# Shaping an antibody to a CGNR zinc finger protein

A proline sits on a short loop between two cysteines, closely flanked by acidic residues. This loop belongs to our target, a CGNR zinc finger domain-containing protein from Deinococcus, and the binder is an antibody Fv.

Target sequence: MTPSFEFIGGDVSLDLVNTLMHRGHPAGADDLLQTGHDVRRWFQEAGVVSAREADALDAESALYGARRLRTALDQLYRPLSRRDAPATSTGLDTLNAVLAQGRERTEVSLTPQGFARSTRLEVLGPIDPSVQVAHAAAALLGRLQPARLKECENPDCDLLFYDESRNASRRWCAMQSCGNVTKQARHRSSRRARQAPGAQVEANQRDS

Starting design: VH: EVQLVESGGGLVQPGGSLRLSCAASGFILYFIAIHWVRQAPGKGLEWVGLIKQSKGMLIYDPKFQDRATISADNSKNTAYLQMNSLRAEDTAVYYCARILFTPGHYWGQGTLVTVSS VL: DIQMTQSPSSLSASVGDRVTITCRASRDIENFLNWYQQKPGKAPKVLIYYADSLEEGVPSRFSGSGSGTDYTLTISSLQPEDFATYYCLQSYDLPYTFGQGTKVEIK

Predicted structure:
Amino acid sequence: MTPSFEFIGGDVSLDLVNTLMHRGHPAGADDLLQTGHDVRRWFQEAGVVSAREADALDAESALYGARRLRTALDQLYRPLSRRDAPATSTGLDTLNAVLAQGRERTEVSLTPQGFARSTRLEVLGPIDPSVQVAHAAAALLGRLQPARLKECENPDCDLLFYDESRNASRRWCAMQSCGNVTKQARHRSSRRARQAPGAQVEANQRDS
Amino acid sequence: EVQLVESGGGLVQPGGSLRLSCAASGFILYFIAIHWVRQAPGKGLEWVGLIKQSKGMLIYDPKFQDRATISADNSKNTAYLQMNSLRAEDTAVYYCARILFTPGHYWGQGTLVTVSS
Amino acid sequence: DIQMTQSPSSLSASVGDRVTITCRASRDIENFLNWYQQKPGKAPKVLIYYADSLEEGVPSRFSGSGSGTDYTLTISSLQPEDFATYYCLQSYDLPYTFGQGTKVEIK
């Protein structure tokens, strides 16, 4: 059974962070990106790559890159959502290392409305769709209104979102999506716990 | 196995204070919301508040905000409820609980607080 | 605050009866509703979470249904151990609020 992804963060870089939930839970974190197949689907559904491009990805390299960037972005976004200073230079260093794998180029095009200035991302070296997500993160961080970067107010939900509502008054990620995402994570965690012989069950039983 | 064990209940005079403990085992308290709920004799359940450290959440029902303080000590994996300016109507069994919309629910057995001269 | 109105306040029933208990929220709570059972001198025990999900180890005679503002707990065939007080709880918005309870007694 394949995970169902929810894109409720308001930015693709937040949607990437939201693929990992419940860090430190006794049953382990709930990770929606467990295989190369998961990450190909995620990049395609996120609109970062086409279906053809997804099929052509080196799946294990893409998975590693997505997870590495996800960790760095969590280290940056989560403290900011709580109006804290960013926790470590490691997250920022990693983000900048991923950004260095691409270059933004200014282009001029002629449209029906006249000349338009645009910026295109050129990925240097091997294809890594995480570079595009890193550039989305850089854009969001550069325009960040701190009060709009929020963590869902549901105590059982770890989802982050950028609140685009008129008065920055949104309190929840999306209550229906909050329930659906947590149900899927619960399902995957239960299956992993049943397949993990003895270790987690023994620790819990000794505490009881 | 998850356990929550309340302690610190007892007899207290009106106007006094009491600190209740909720010792957690089988999970890391820092990542899980802990709720305090009370029940006066013969009455229904009443939500007092919660702490979730990993999200920086500390929330009270407005009825208790002036007199209750919820805190936690991660080194002891223990949450606390401090109640001040106690009155007879604060006589209740106090529970700590994991209240979830997913599996992993658990309630402690409760600790009785009696406010009487 | 979201008000939870639970009905009935009490009921009398015989072993084998089908029992229904309702809970009405003052606004849409999007299935963020739990059902609890409490026996005298004991802590509450969760039966149903997220409106209709059965907690592990709870007998299948218990079921939850509903959506929006109206939710129901059903016991399909009442057993002697089911005589207790039942509570709903909304976990949609803070402060969390309980229904006032339904006492299920032997007829």

Numbering runs sequentially along each chain. Binder residues are marked VH or VL, and all others are the target's. Every structure and outcome here is computed, with no laboratory measurement behind it.

The proline is Pro155. Its loop meets VH CDR-H2 and CDR-H3, while CDR-H1 lies against Arg23, Gly24 and Pro26, and VL covers Arg171, Trp172 and Met175. Each variant is compared with the parent sequence, meaning the best design so far.

## 1. VH Met57Tyr

VH Met57, in CDR-H2, packs against Pro155. The Met57Tyr change is predicted to hurt binding badly.

The variant cannot be placed on the target with confidence. Methionine can bend around a proline ring, whereas a rigid, bulky tyrosine may not fit.

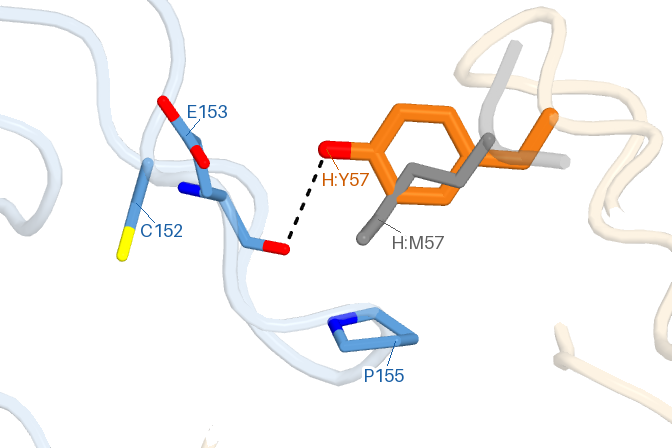
VH Met57Tyr near Cys152, Glu153 and Pro155, with the old side chain gray, the new one orange and target residues blue. Throughout, dashed lines are the polar contacts of just the one model drawn; a bond that most other predictions lack is treated as absent in the text.

## 2. VH Lys52Met and VH Leu100Lys

VH Lys52 forms a salt bridge with Asp158, packs on Pro155 and hydrogen bonds to its backbone. VH Leu100, in CDR-H3, rests against Asp156. Scored against the parent sequence, this variant is judged far worse in predicted binding.

No reliable pose emerges. Methionine can make neither of the lysine's polar interactions, a plausible cause, although VH Lys100 may also contribute.

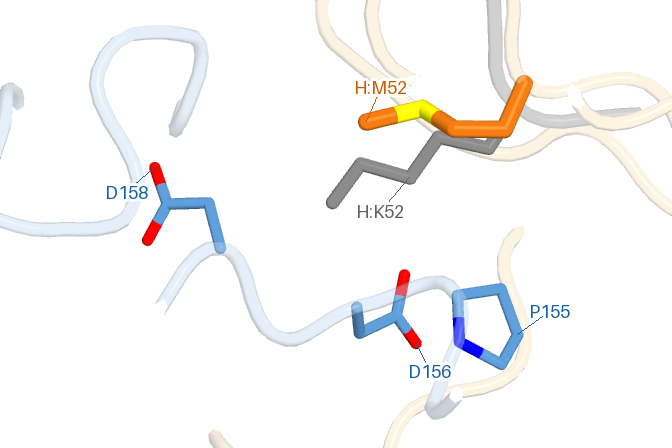
VH Lys52Met with Pro155, Asp156 and Asp158.

## 3. VH Ser54Tyr

VH Ser54, in CDR-H2, hydrogen bonds to Arg82 through its own backbone. Ser54Tyr has essentially no effect on predicted binding.

The pose shifts and the backbone bond survives. Tyrosine packs against Arg23, Arg78 and Asp158 and hydrogen bonds to both of those arginines. The cost of taking its polar hydroxyl out of water may offset these gains. The starting design remains the parent.

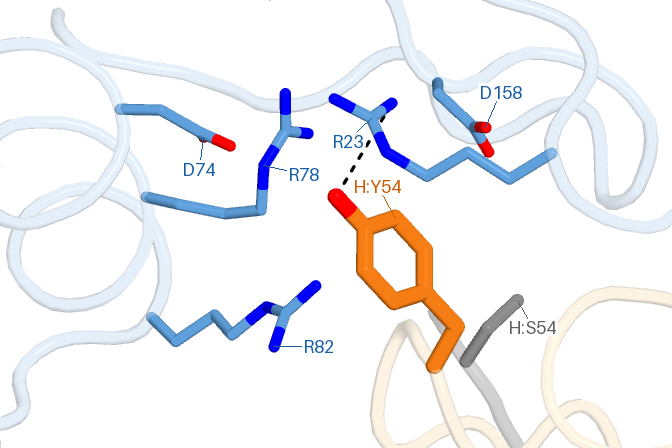
VH Ser54Tyr among Arg23, Arg78, Arg82 and Asp158.

## 4. VH Ser54Phe

The same serine, with its backbone bond to Arg82, now becomes phenylalanine. Applied to the parent sequence, Ser54Phe favors binding in the prediction, and it is carried forward.

The ring packs on Arg23, Arg78 and Asp158, and the backbone bond holds. As the pose shifts, VH Ile28 gains a backbone-to-backbone hydrogen bond with Gly24, while VH Lys52 stops packing on Pro155. Aromatic faces pair well with arginine, and phenylalanine probably collects this benefit without having a hydroxyl to accommodate.

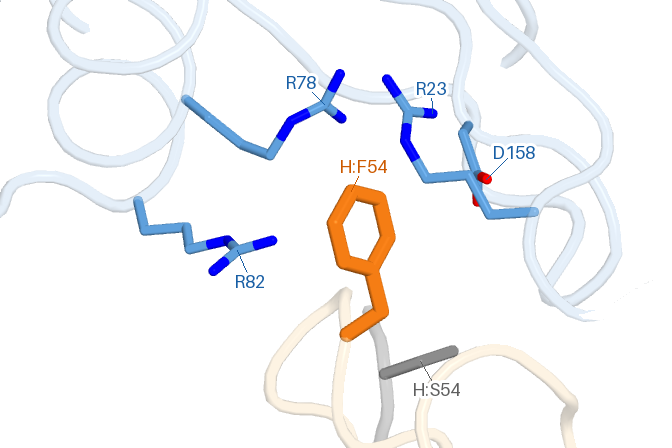
VH Ser54Phe among Arg23, Arg78, Arg82 and Asp158.

## 5. VH Gly56Trp and VH Leu100Phe

VH Gly56, in CDR-H2, has no lasting target contact, while VH Leu100 packs on Pro155 and Asp156. The combined change is predicted to hurt binding.

VH Trp56 reaches Arg82 and Asp84, and VH Phe100 keeps the leucine's partners. However, the pose moves: VH Phe101 loses Asn154 and Cys178, and VH Pro103 loses Arg186. Added bulk at either position may unseat the loops.

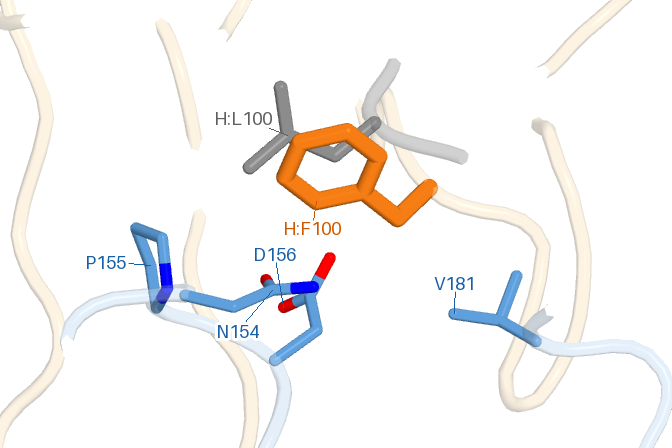
VH Leu100Phe near Asn154, Pro155 and Asp156, with the old binder laid onto the new pose.

## 6. VH Phe54Leu

VH Phe54 lies against Arg23, Arg78 and Asp158, with its backbone bonded to Arg82. Set against the parent sequence, the Phe54Leu variant is judged far worse in modelled binding.

Its placement is too uncertain to read contacts from. Hydrophobicity alone seems insufficient here: a branched leucine lacks the flat face that suits arginines, and may crowd them where a small serine does not.

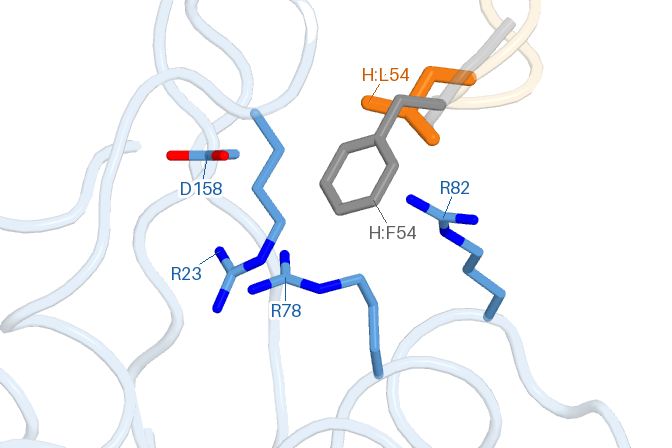
VH Phe54Leu with Arg23, Arg78, Arg82 and Asp158.

## 7. VH Phe54Ser and VH Met57Leu

These edits replace the ring lying against Arg23, Arg78 and Asp158, along with the methionine on Pro155. Together they greatly weaken predicted binding.

VH Ser54 keeps only the backbone bond to Arg82, and VH Leu57 still packs on Pro155. Giving up the ring probably explains part of the drop. Leucine may also fit the proline less well, but it is not tested alone.

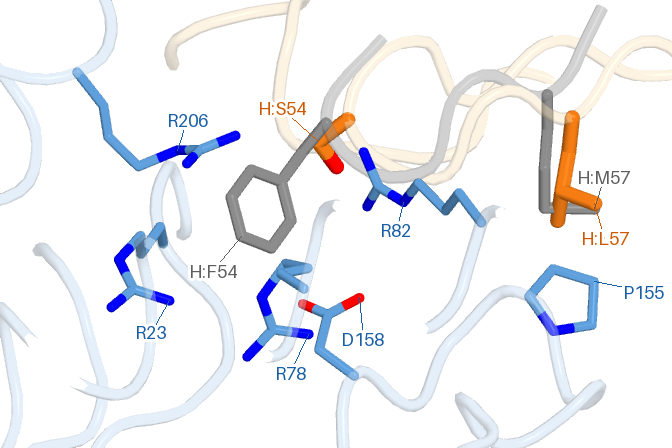
VH Phe54Ser and VH Met57Leu with Arg23, Arg78, Arg82, Pro155 and Asp158.

## 8. VH Gly26Asp and VH Phe31Ile

In CDR-H1, VH Gly26 only grazes Pro26, while VH Phe31 packs on Arg23 and Gly24. Applied to the parent sequence, the pair strongly disfavors binding in the model.

No dependable complex is predicted. Isoleucine removes an aromatic face from beside Arg23, and aspartate may restrict a backbone that needs glycine's freedom. Either could be responsible.

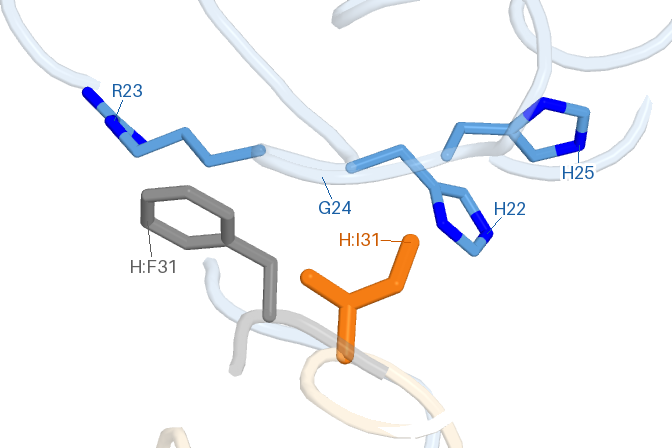
VH Phe31Ile beside His22, Arg23, Gly24 and His25.

## 9. VH Ala33His

VH Ala33, in CDR-H1, makes only glancing contact with Pro155 and Asp156. The Ala33His change is expected to hurt binding severely.

Histidine packs on both residues and hydrogen bonds to Asp156, but the pose shifts. The small alanine probably leaves room that the target loop needs, so extra contacts need not mean a better fit.

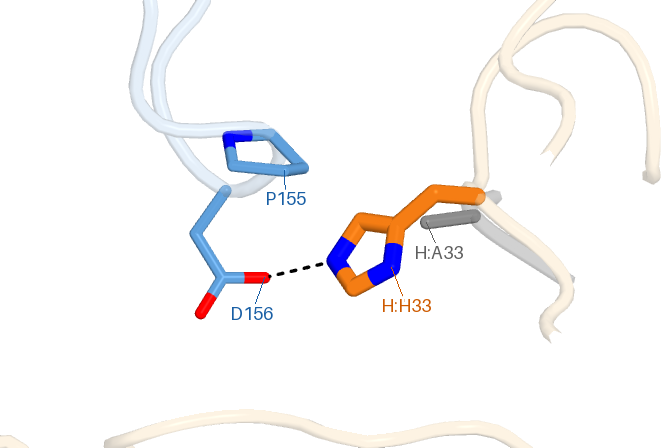
VH Ala33His against Pro155 and Asp156, with the old binder laid onto the new pose.

## 10. VH Ile28Met and VL Glu55Arg

VH Ile28, in CDR-H1, packs on Gly24 and shares a backbone hydrogen bond with it. VL Glu55, in CDR-L2, has no regular partner on the target. Compared with the parent sequence, this variant is judged worse in predicted binding.

VH Met28 merely brushes Gly24, without the hydrogen bond, and VL Arg55 stays clear of the target. VH Val2 gains contact with Pro26, while VH Pro103 loses Arg186. Beta-branched isoleucine may hold the backbone in place for bonding, though the VL charge reversal could also matter.

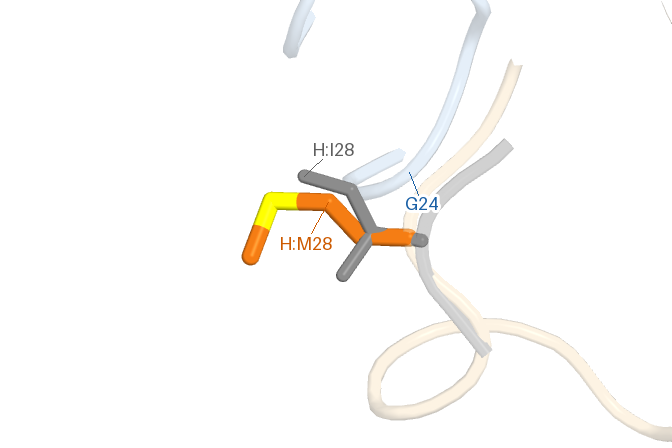
VH Ile28Met beside Gly24.

## 11. VL Asn31Arg and VL Phe32Leu

In CDR-L1, VL Asn31 makes no consistent contact, and VL Phe32 packs on Met175. The two edits have no appreciable effect on computed binding, so the parent stays.

Despite a shifted pose, VL Leu32 still packs on Met175, and VL Arg31 finds no steady partner. The target's methionine appears to accept either an aliphatic or an aromatic neighbor.

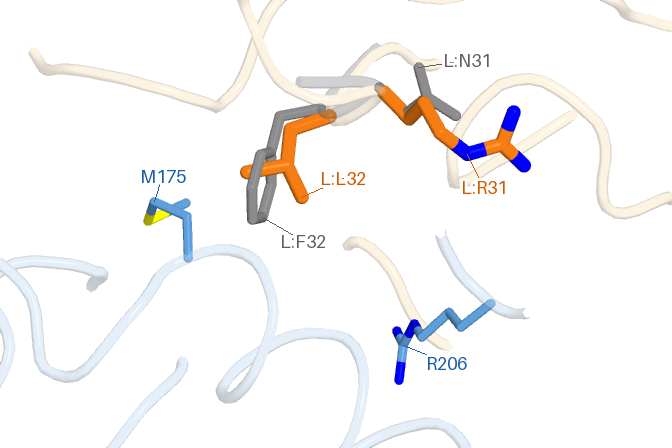
VL Phe32Leu and VL Asn31Arg with Met175 and Arg206, the old binder laid onto the new pose.

## 12. VH Gly56Glu and VL Tyr49His

Neither VH Gly56 nor the framework residue VL Tyr49 touches the target consistently. Applied to the parent sequence, these edits are predicted to disfavor binding.

VH Glu56 forms a salt bridge with Arg82 but approaches the like-charged Asp84, and VL His49 skims Thr182. The pose shifts, bringing VH Phe31 and VH Phe54 onto His22. VH Phe31 leaves Arg23 and Gly24, and VH Ile28 loses its bond to Gly24. These losses and the repulsion may outweigh the salt bridge. Both variants replacing VH Gly56 fare worse, though each carries a second edit.

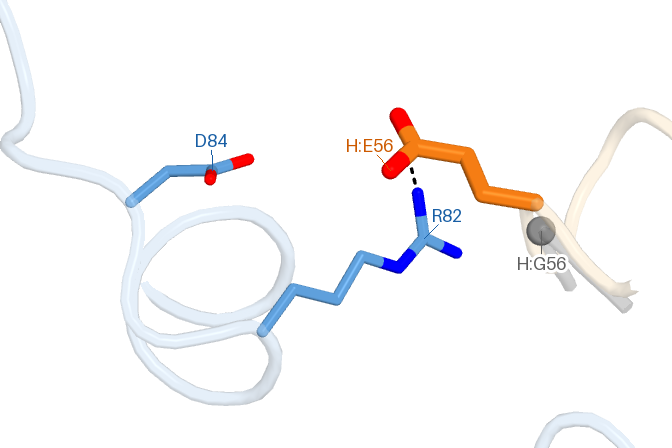
VH Gly56Glu near Arg82 and Asp84, with the old binder laid onto the new pose.

## 13. VL Glu30Lys

VL Glu30, in CDR-L1, has no stable target contact in the current parent. The Glu30Lys change is predicted to hurt binding sharply.

Lysine packs on Met175, and VH Phe101 gains a backbone hydrogen bond to Asp156. These contacts do not explain the drop. One possibility is that positive charge is unwelcome on this side of the site, which includes Arg171.

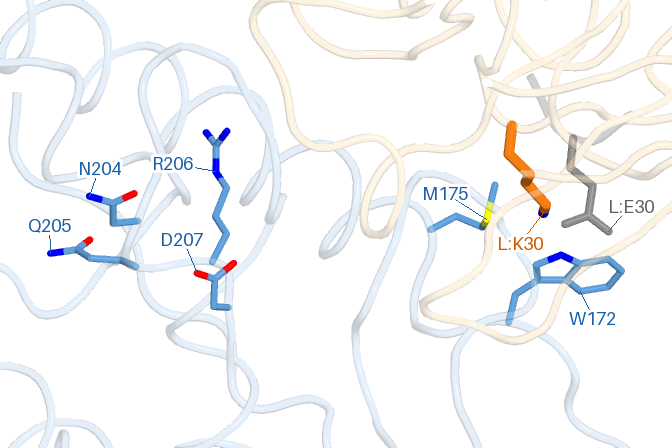
VL Glu30Lys with Trp172, Met175 and Arg206.

## 14. VH Leu100Gly and VH Thr102Pro

In CDR-H3, VH Leu100 packs on Pro155 and Asp156. VH Thr102 hydrogen bonds to Asp156 and packs on it and Thr182. Scored against the parent sequence, this variant is judged better in predicted binding, and both edits are kept.

VH Gly100 only skirts Asp156, and VH Pro102 makes no steady contact. VH Phe101 leaves Asn154 and Cys178 and is now found on His22, VH Pro103 loses Arg186, and VL Phe32 gains Gly179. With so much contact lost, the gain has no obvious explanation. Glycine and proline may together give CDR-H3 a shape that seats the other loops better.

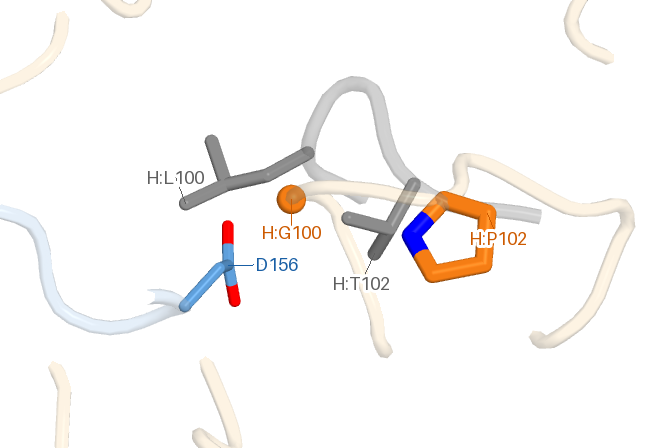
VH Thr102Pro and VH Leu100Gly near Asp156, with the old binder laid onto the new pose.

## The resulting design and what the target asks for

The best design carries VH Ser54Phe, VH Leu100Gly and VH Thr102Pro. Its interface is modelled with confidence, and its predicted binding is far better than that of the starting design.

Final design: VH: EVQLVESGGGLVQPGGSLRLSCAASGFILYFIAIHWVRQAPGKGLEWVGLIKQFKGMLIYDPKFQDRATISADNSKNTAYLQMNSLRAEDTAVYYCARIGFPPGHYWGQGTLVTVSS VL: DIQMTQSPSSLSASVGDRVTITCRASRDIENFLNWYQQKPGKAPKVLIYYADSLEEGVPSRFSGSGSGTDYTLTISSLQPEDFATYYCLQSYDLPYTFGQGTKVEIK

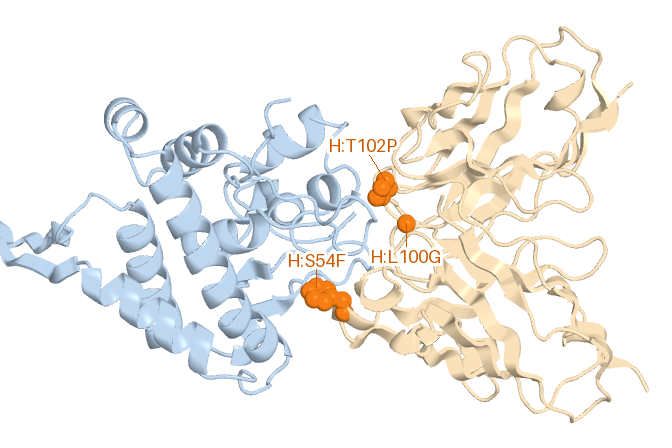
The whole final complex, with the target pale blue, the binder pale orange and side chains that differ from the start as orange spheres.

Around the Pro155 loop, the predictions favor lysines and a snug nonpolar rim. VH Lys52 pairs with Asp158, and VH Lys55 bonds to the backbone of Cys152, Asn154 and Cys157. VH Leu50, VH Met57 and VL Tyr96 surround the proline. Of these, VH Lys55, VH Leu50 and VL Tyr96 are never varied, so their importance rests on contacts alone.

Against Arg23 and Arg78, the predictions favor phenylalanine at VH 54, supported by VH Phe31 and VH Ile28 along Arg23 and Gly24. In CDR-H3 they favor VH Gly100 and VH Pro102 as a pair. The VL side offers hydrophobic cover for Met175 through VL Tyr92 and either phenylalanine or leucine at VL 32, while VL Asp93 pairs with Arg171.

The clearest things the predictions say to avoid are histidine at VH 33, tyrosine at VH 57, leucine at VH 54 and lysine at VL 30. More tentatively, they favor leaving VH Gly56 without a side chain.